Scientist: The target is a polymerase beta nucleotidyltransferase domain-containing protein from Oscillospiraceae. Its site combines a helical face bearing hydrophobic side chains with an acidic patch on loops and strands.

The target sequence is: MDKNEVLSLAKKYAADVRESLNVQSVILYGSQAKGNPTENSDIDIAVIVDDVSGDYLDSVALLWKLSRKVNADIEPILLTAADSDSGFLHTVRETGIAV

The starting minibinder, of 78 residues, is: HPKTKEELYEEFKANAEKMIKRAKAEGKVSAKKADGLFELLDLMLDQLKALIKSPLSPKRFEKKADRKMAILEELINM

The two are predicted to dock like this:
């Protein structure tokens, strides 16, 4: 799968997510975003929200439900503002592609 | 003797079901949370089943299953 096809899938996924959740941003990250994917690399997508009420697991399940409809290689993670102090969120924002 | 994608799928399913059932029995997760984890597991299994038919190698399939198991473990421990 070439980079343009990956970006198209990521943007479609982001649109579906925005229809279902109030998101701060959706970021394609990992090897696909860095431009060094291997054969069959995952499509790693971070969904960043300001806050998750007591329905965190429901939101995670929704992200997986939406990924199934778009492409089986999409692996979503849900991040909150509370993750803002983590080095991982910093890396995702620094190296990823906002979609 | 390397495992097939179908064998890895069944192993993941059995291990994930056992992990959620154990977490519920030990009181680590409520009955409601366990039901949500089983729903998420069903979604993960549907995704993995689609990947069995893909040209994905068994080693790459195992990596994807391992990442899904790690997600379930993290959610159990939240």
């Amino acid at each position: 799968m070439d980079k343009n096809e990956v970006l198209s899938l990521a943007k479609k996924y982001a649109a579906d997510v925005r229809e279902s959740l109030n998101v701060q941003s959706v970021i394609l990250y990992g090897s696909q975003a860095k431009g060094n994917p291997t054969e069959n690399s995952d499509i790693d997508i971070a969904v960043i929200v300001d806050d998750v009420s007591g329905d965190y697991l429901d939101s995670v399940a929704l992200l997986w439900k939406l990924s199934r409809k778009v492409n089986a290689d999409i692996e979503p993670i849900l991040l909150t503002a509370a993750d803002s102090d983590s080095g991982f969120l910093h890396t995702v924002r620094e190296t990823g592609i906002a979609v | 003797h390397p495992k097939t994608k179908e064998e890895l799928y069944e192993e993941f399913k059995a291990n994930a079901e056992k992990m959620i059932k154990r977490a519920k029995a030990e009181g680590k997760v409520s009955a409601k949370k366990a039901d949500g984890l089983f729903e998420l597991l069903d979604l993960m299994l549907d995704q993995l089943k689609a990947l069995i038919k893909s040209p994905l190698s068994p080693k790459r399939f195992e990596k994807k299953a391992d990442r899904k198991m790690a997600i379930l473990e993290e959610l159990i421990n939240m």

Colleague: Every structure and outcome here comes from computation, and no affinity is measured. The starting design, our initial running best, has no reliably predicted placement on the target.

Scientist: What does R60T do in the binder's third helix?

Colleague: Without a reliable placement, Arg60 has no assignable contacts. Predicted affinity is about the same, so the start remains the running best. Thr60 is modelled against the target's Asn40, but that contact brings no evident advantage.

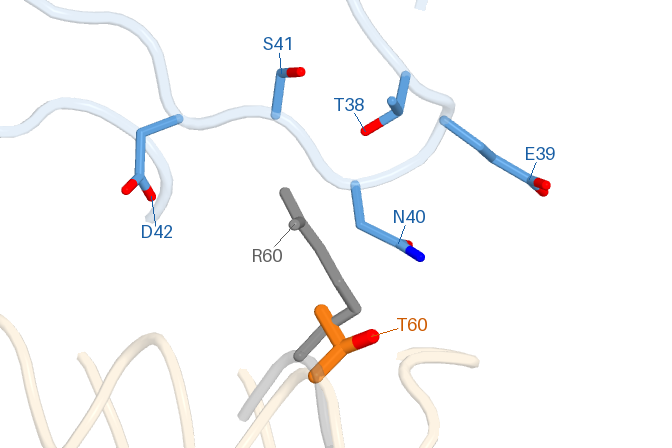
R60T is shown near target Asn40 and Asp42, with the old side chain gray, the new one orange and target residues blue. These views use one predicted model apiece and draw its polar contacts as dashes; the description keeps to bonds found in a majority of the models.

Scientist: And K33I, in the second helix?

Colleague: Lys33's partners are likewise unknown. Predicted affinity is lower. The mutant trades a charge for a branched hydrocarbon, but its placement stays uncertain, so contacts cannot explain the decline.

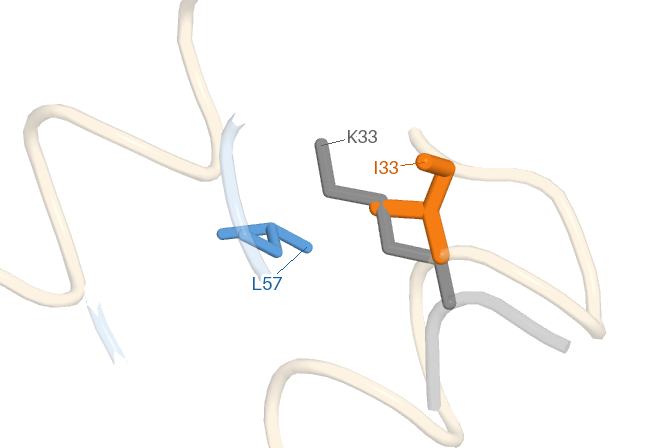
K33I is shown with target Leu57.

Scientist: What about reversing a third-helix charge with R67E?

Colleague: Arg67 has no dependable contacts in the starting model. This mutant has lower predicted affinity and no settled pose. An added negative charge may suit the acidic site poorly, though that is only an inference.

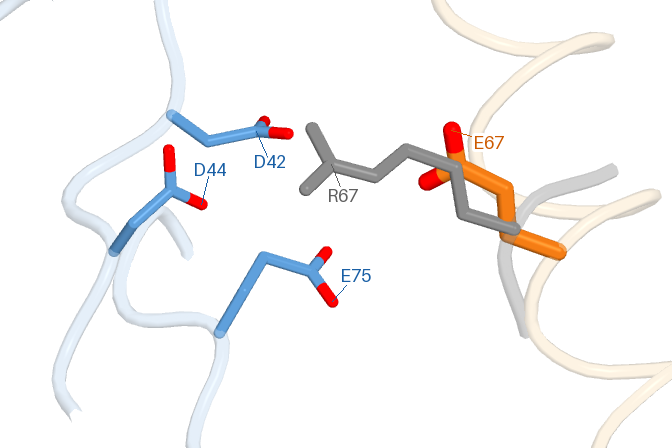
R67E is shown with target Asp42, Asp44 and Glu75.

Scientist: How does K64T fare, on the same helix?

Colleague: What Lys64 touches is unresolved. With threonine, predicted affinity is lower, and the docking remains uncertain. Losing a long, positively charged side chain could be the cost.

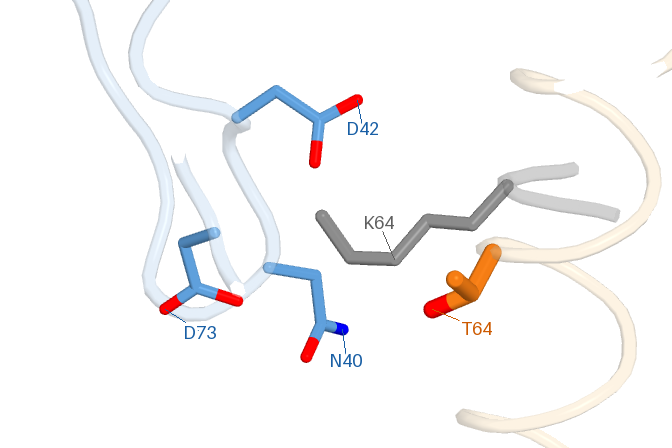
K64T is shown with target Asn40, Asp42 and Asp73.

Scientist: What happens with G36L in the second helix?

Colleague: Gly36 has no side chain and no established partner. Predicted affinity comes out lower. Leucine adds bulk, but there is no trustworthy pose to show why that hurts.

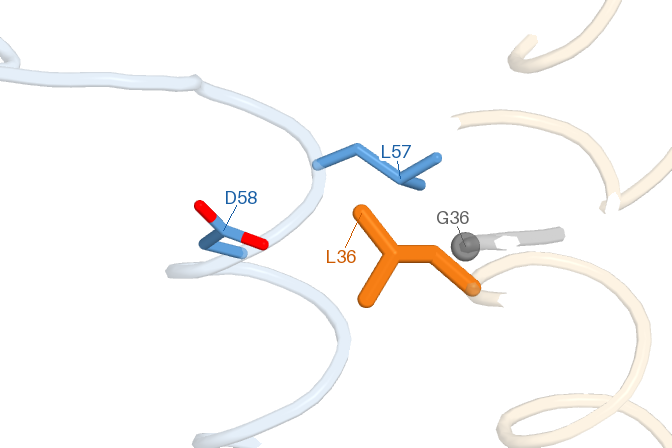
G36L is shown with target Leu57 and Asp58.

Scientist: And K64R?

Colleague: This replaces the same unplaced Lys64 while keeping its charge. Predicted affinity is far higher, and the mutant becomes the running best. Arg64 rests against the target's Asp42 and forms salt bridges with Asp42 and Asp73. Its broad guanidinium group probably engages these loop carboxylates in a geometry that lysine and threonine cannot match.

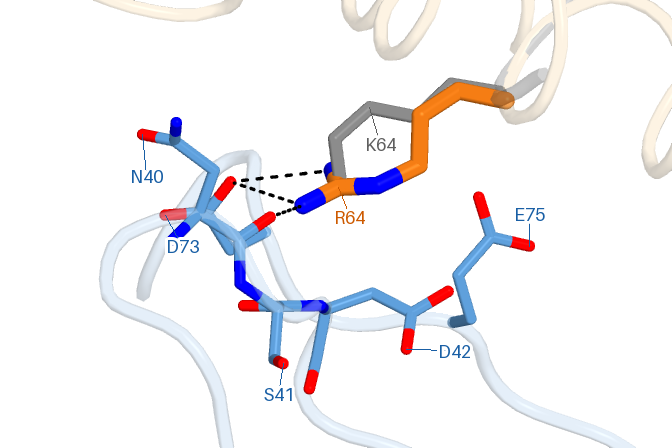
K64R is shown with target Asn40, Asp42, Asp73 and Glu75.

Scientist: With binder Arg64 carried forward, what does M44F do?

Colleague: Met44, in the second helix, lies against the target's Trp64. Predicted affinity is lower, so methionine stays. Phe44 also meets Trp64, but binder Leu43 loses that tryptophan and binder Leu75 loses target Leu57. Those losses may outweigh the gains, which include a salt bridge from binder Arg67 to target Glu75.

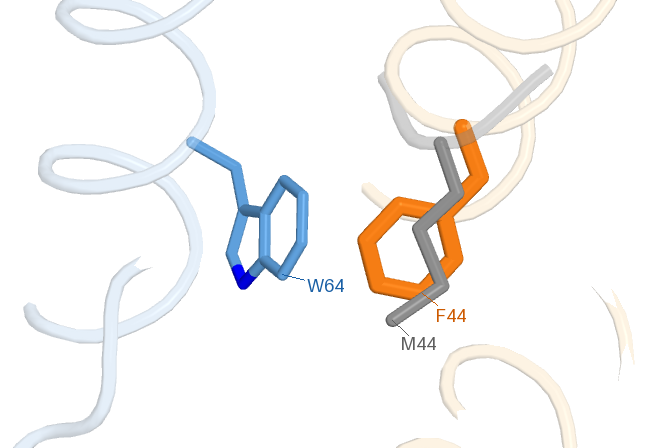
M44F is shown with target Trp64.

Scientist: What about shortening a second-helix amide with Q47N?

Colleague: Gln47 touches the target's Trp64 and Ala72, and hydrogen-bonds to Ser67 and the backbone of Ala72 and Ile74. The substitution gives higher predicted affinity and joins the running best. Asn47 keeps the packing and the Ser67 bond, adds contact with target Arg68, and bonds to the Trp64 backbone instead. The shorter amide may fit the target helix more comfortably, even though binder Leu43 loses target Trp64 and binder Arg64 loses its bridge to target Asp42.

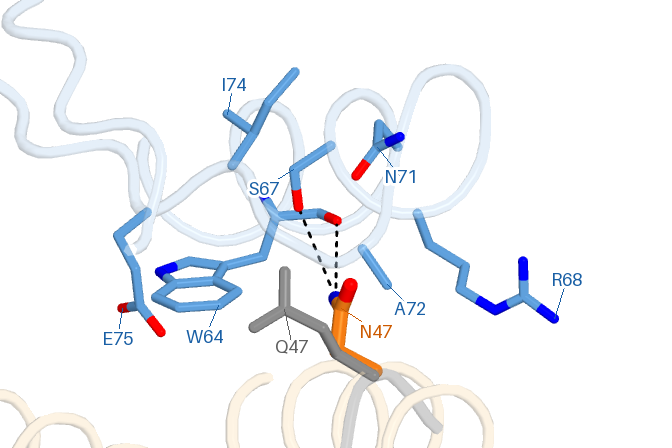
Q47N is shown with target Trp64, Ser67, Arg68, Ala72 and Ile74.

Scientist: How does L43Q compare with that design?

Colleague: Leu43, a turn earlier on the binder helix, sits against the target's Ala61 and Lys65. Predicted affinity is lower. Gln43 keeps both contacts and reaches target Trp64 too, so the likely problem is putting a polar amide against largely nonpolar atoms.

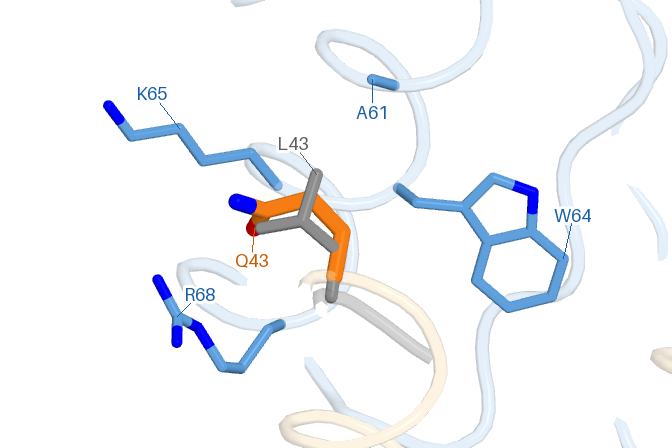
L43Q is shown with target Ala61, Trp64, Lys65 and Arg68.

Scientist: And an aromatic ring there, L43Y?

Colleague: The reference is again leucine on target Ala61 and Lys65. Predicted affinity is essentially unchanged. Tyr43 adds target Trp64 just as glutamine does, but its ring presumably preserves the nonpolar packing.

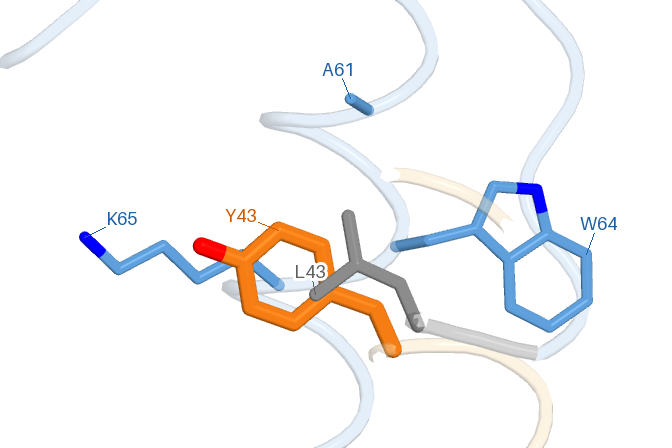
L43Y is shown with target Ala61, Trp64 and Lys65.

Scientist: What about L43F, without the hydroxyl?

Colleague: Compared with leucine on those same two residues, predicted affinity is similar, and Leu43 stays. Phe43 touches target Ala61, Trp64 and Lys65. Together, these mutants suggest that hydrophobic character matters more here than extra reach.

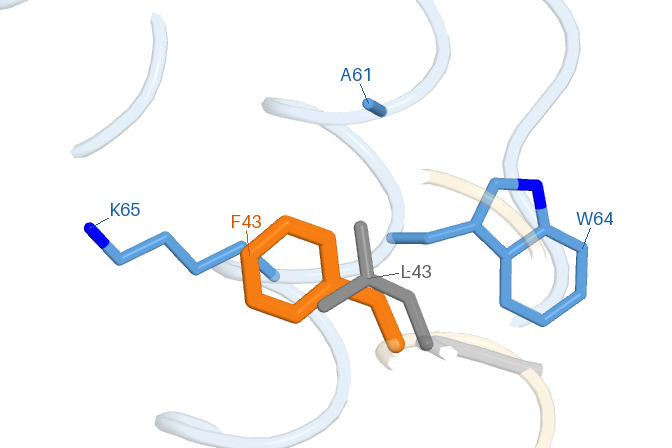
L43F is shown with target Ala61, Trp64 and Lys65.

Scientist: What does A50M do, farther along the second helix?

Colleague: Ala50 contacts the target's Arg68. Predicted affinity holds about level, so alanine is retained. Met50 meets target Ala72 instead, while binder Asn47 gives up packing against Arg68 and Ala72 and bonds to the Ala72 backbone. The gains and losses seem to cancel.

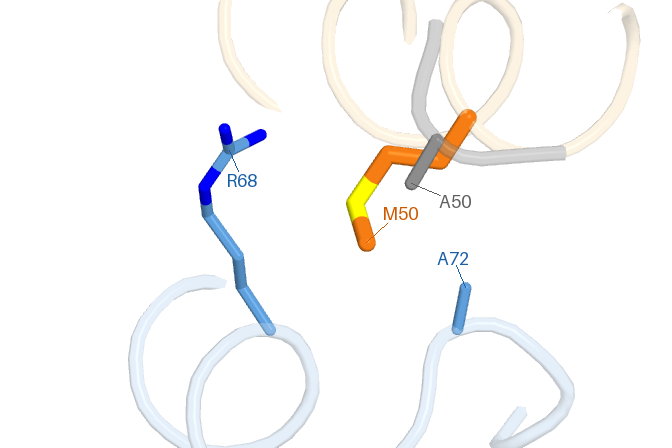
A50M is shown with target Arg68 and Ala72.

Scientist: And L75Y, toward the end of the third helix?

Colleague: Leu75 nestles against the target's Tyr56 and Leu57. Tyrosine gives lower predicted affinity, despite keeping both contacts and adding target Val60. Its larger ring or polar hydroxyl may suit this hydrophobic patch less well, but the contacts alone do not settle it.

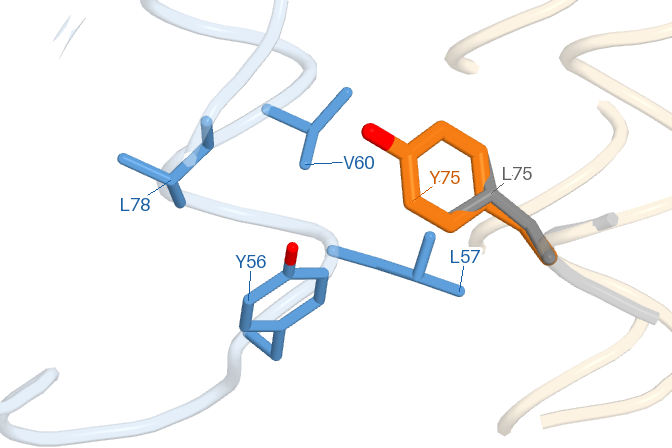
L75Y is shown with target Tyr56, Leu57, Val60 and Leu78.

Scientist: How does R64L fare?

Colleague: In the running best, Arg64 hydrogen-bonds to the target's Asn40 backbone, touches Asp42 and forms a salt bridge with Asp73. Predicted affinity is far lower with leucine. Leu64 lies against target Asp42 and Glu75 but offers them neither charge nor hydrogen bonds. That fits the idea that arginine anchors the binder to the acidic patch.

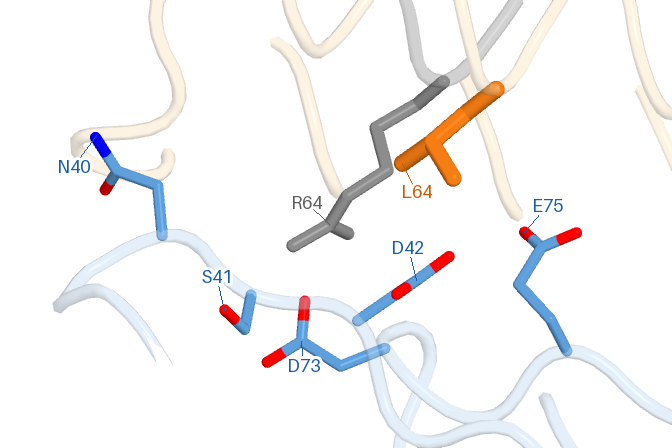
R64L is shown with target Asn40, Asp42, Asp73 and Glu75.

Scientist: What about K68L, one turn along?

Colleague: Lys68 leans on the target's Trp64 and pairs with Glu75. The mutant's predicted affinity is lower. Leu68 keeps the tryptophan contact but loses the salt bridge, and binder Met44 also parts from Trp64. Lysine probably does two jobs, with its hydrocarbon stem on the ring and its charged tip at the carboxylate.

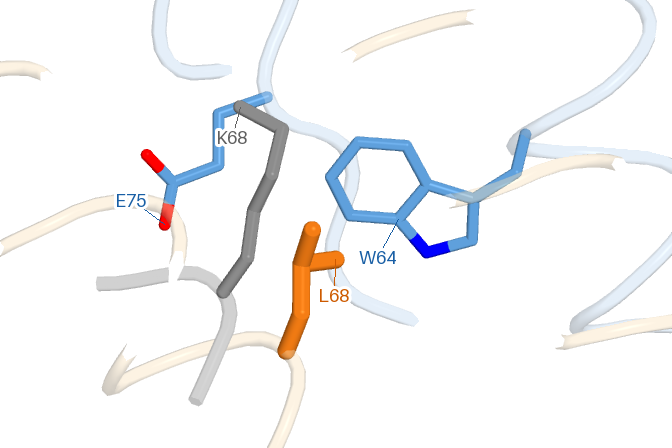
K68L is shown with target Trp64 and Glu75.

Scientist: What happens with L51V in the second helix?

Colleague: Leu51 rests on the target's Ala72. Predicted affinity hardly changes, and leucine stays. The shorter Val51 only grazes target Ala72 and Asp73, while binder Leu40 gains target Leu57 and binder Ile71 gains target Trp64. That packing elsewhere may compensate.

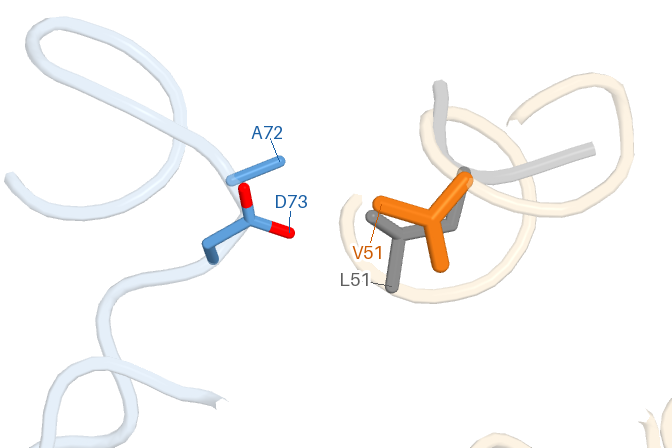
L51V is shown with target Ala72 and Asp73.

Scientist: And M44F, in the binder carrying Arg64 and Asn47?

Colleague: Met44 still contacts the target's Trp64. Here predicted affinity is higher, making this mutant the running best. Phe44 sits against Trp64, binder Leu40 gains target Leu57, and binder Arg67 bridges to target Glu75. Binder Asn47 loses its packing but gains a hydrogen bond to the target's Ala72 backbone. Since the same substitution is unfavorable beside Gln47, the shorter asparagine may leave room for the rigid ring to settle.

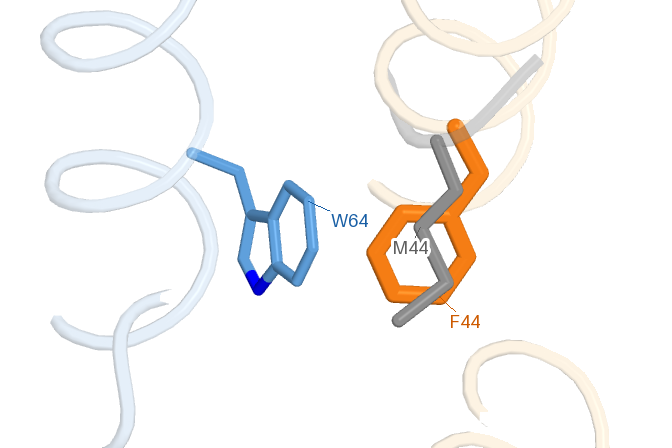
M44F is shown with target Trp64.

Scientist: Which design is best overall?

Colleague: The one combining K64R, Q47N and M44F, with a confidently modelled interface and far higher predicted affinity than the start.

Its sequence is: HPKTKEELYEEFKANAEKMIKRAKAEGKVSAKKADGLFELLDLFLDNLKALIKSPLSPKRFEKRADRKMAILEELINM

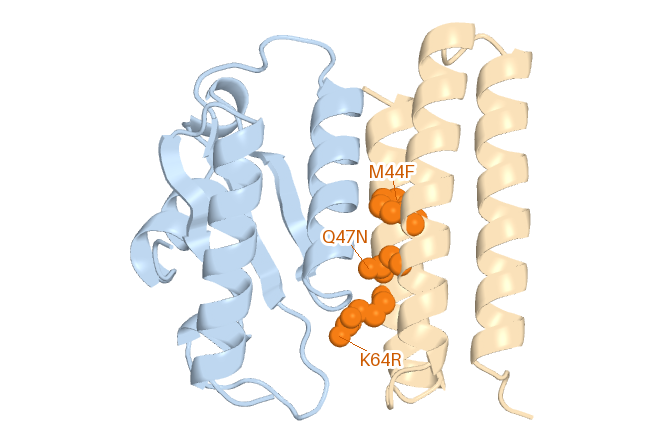
The final complex shows the target in pale blue and the binder in pale orange, with side chains that differ from the start as orange spheres.

Scientist: So what does this target want from a binder?

Colleague: The predictions favor positive side chains on the third helix facing the acidic patch. Binder position 64 matters most and prefers arginine to lysine, threonine or leucine. Beside it, binder Arg67 bridges to target Asp42, Asp44 and Glu75, and binder Lys68 spans target Trp64 and Glu75.

Along the target helix, they favor hydrophobic packing. Binder Leu40 and Phe44 cover target Trp64, binder Leu75 meets target Tyr56, and binder position 43 accepts leucine, phenylalanine or tyrosine. Binder position 47 prefers the short amide of asparagine, and phenylalanine at 44 helps only in its company.

They argue against removing the binder's positive charges at 64 and 68, reversing the one at 67, or placing glutamine at 43 or tyrosine at 75. Isoleucine at 33 and leucine at 36 are also disfavored in the starting design, for unclear reasons. Extra contacts alone do not ensure higher predicted affinity, as each side chain has to suit both the target surface and its own neighbors.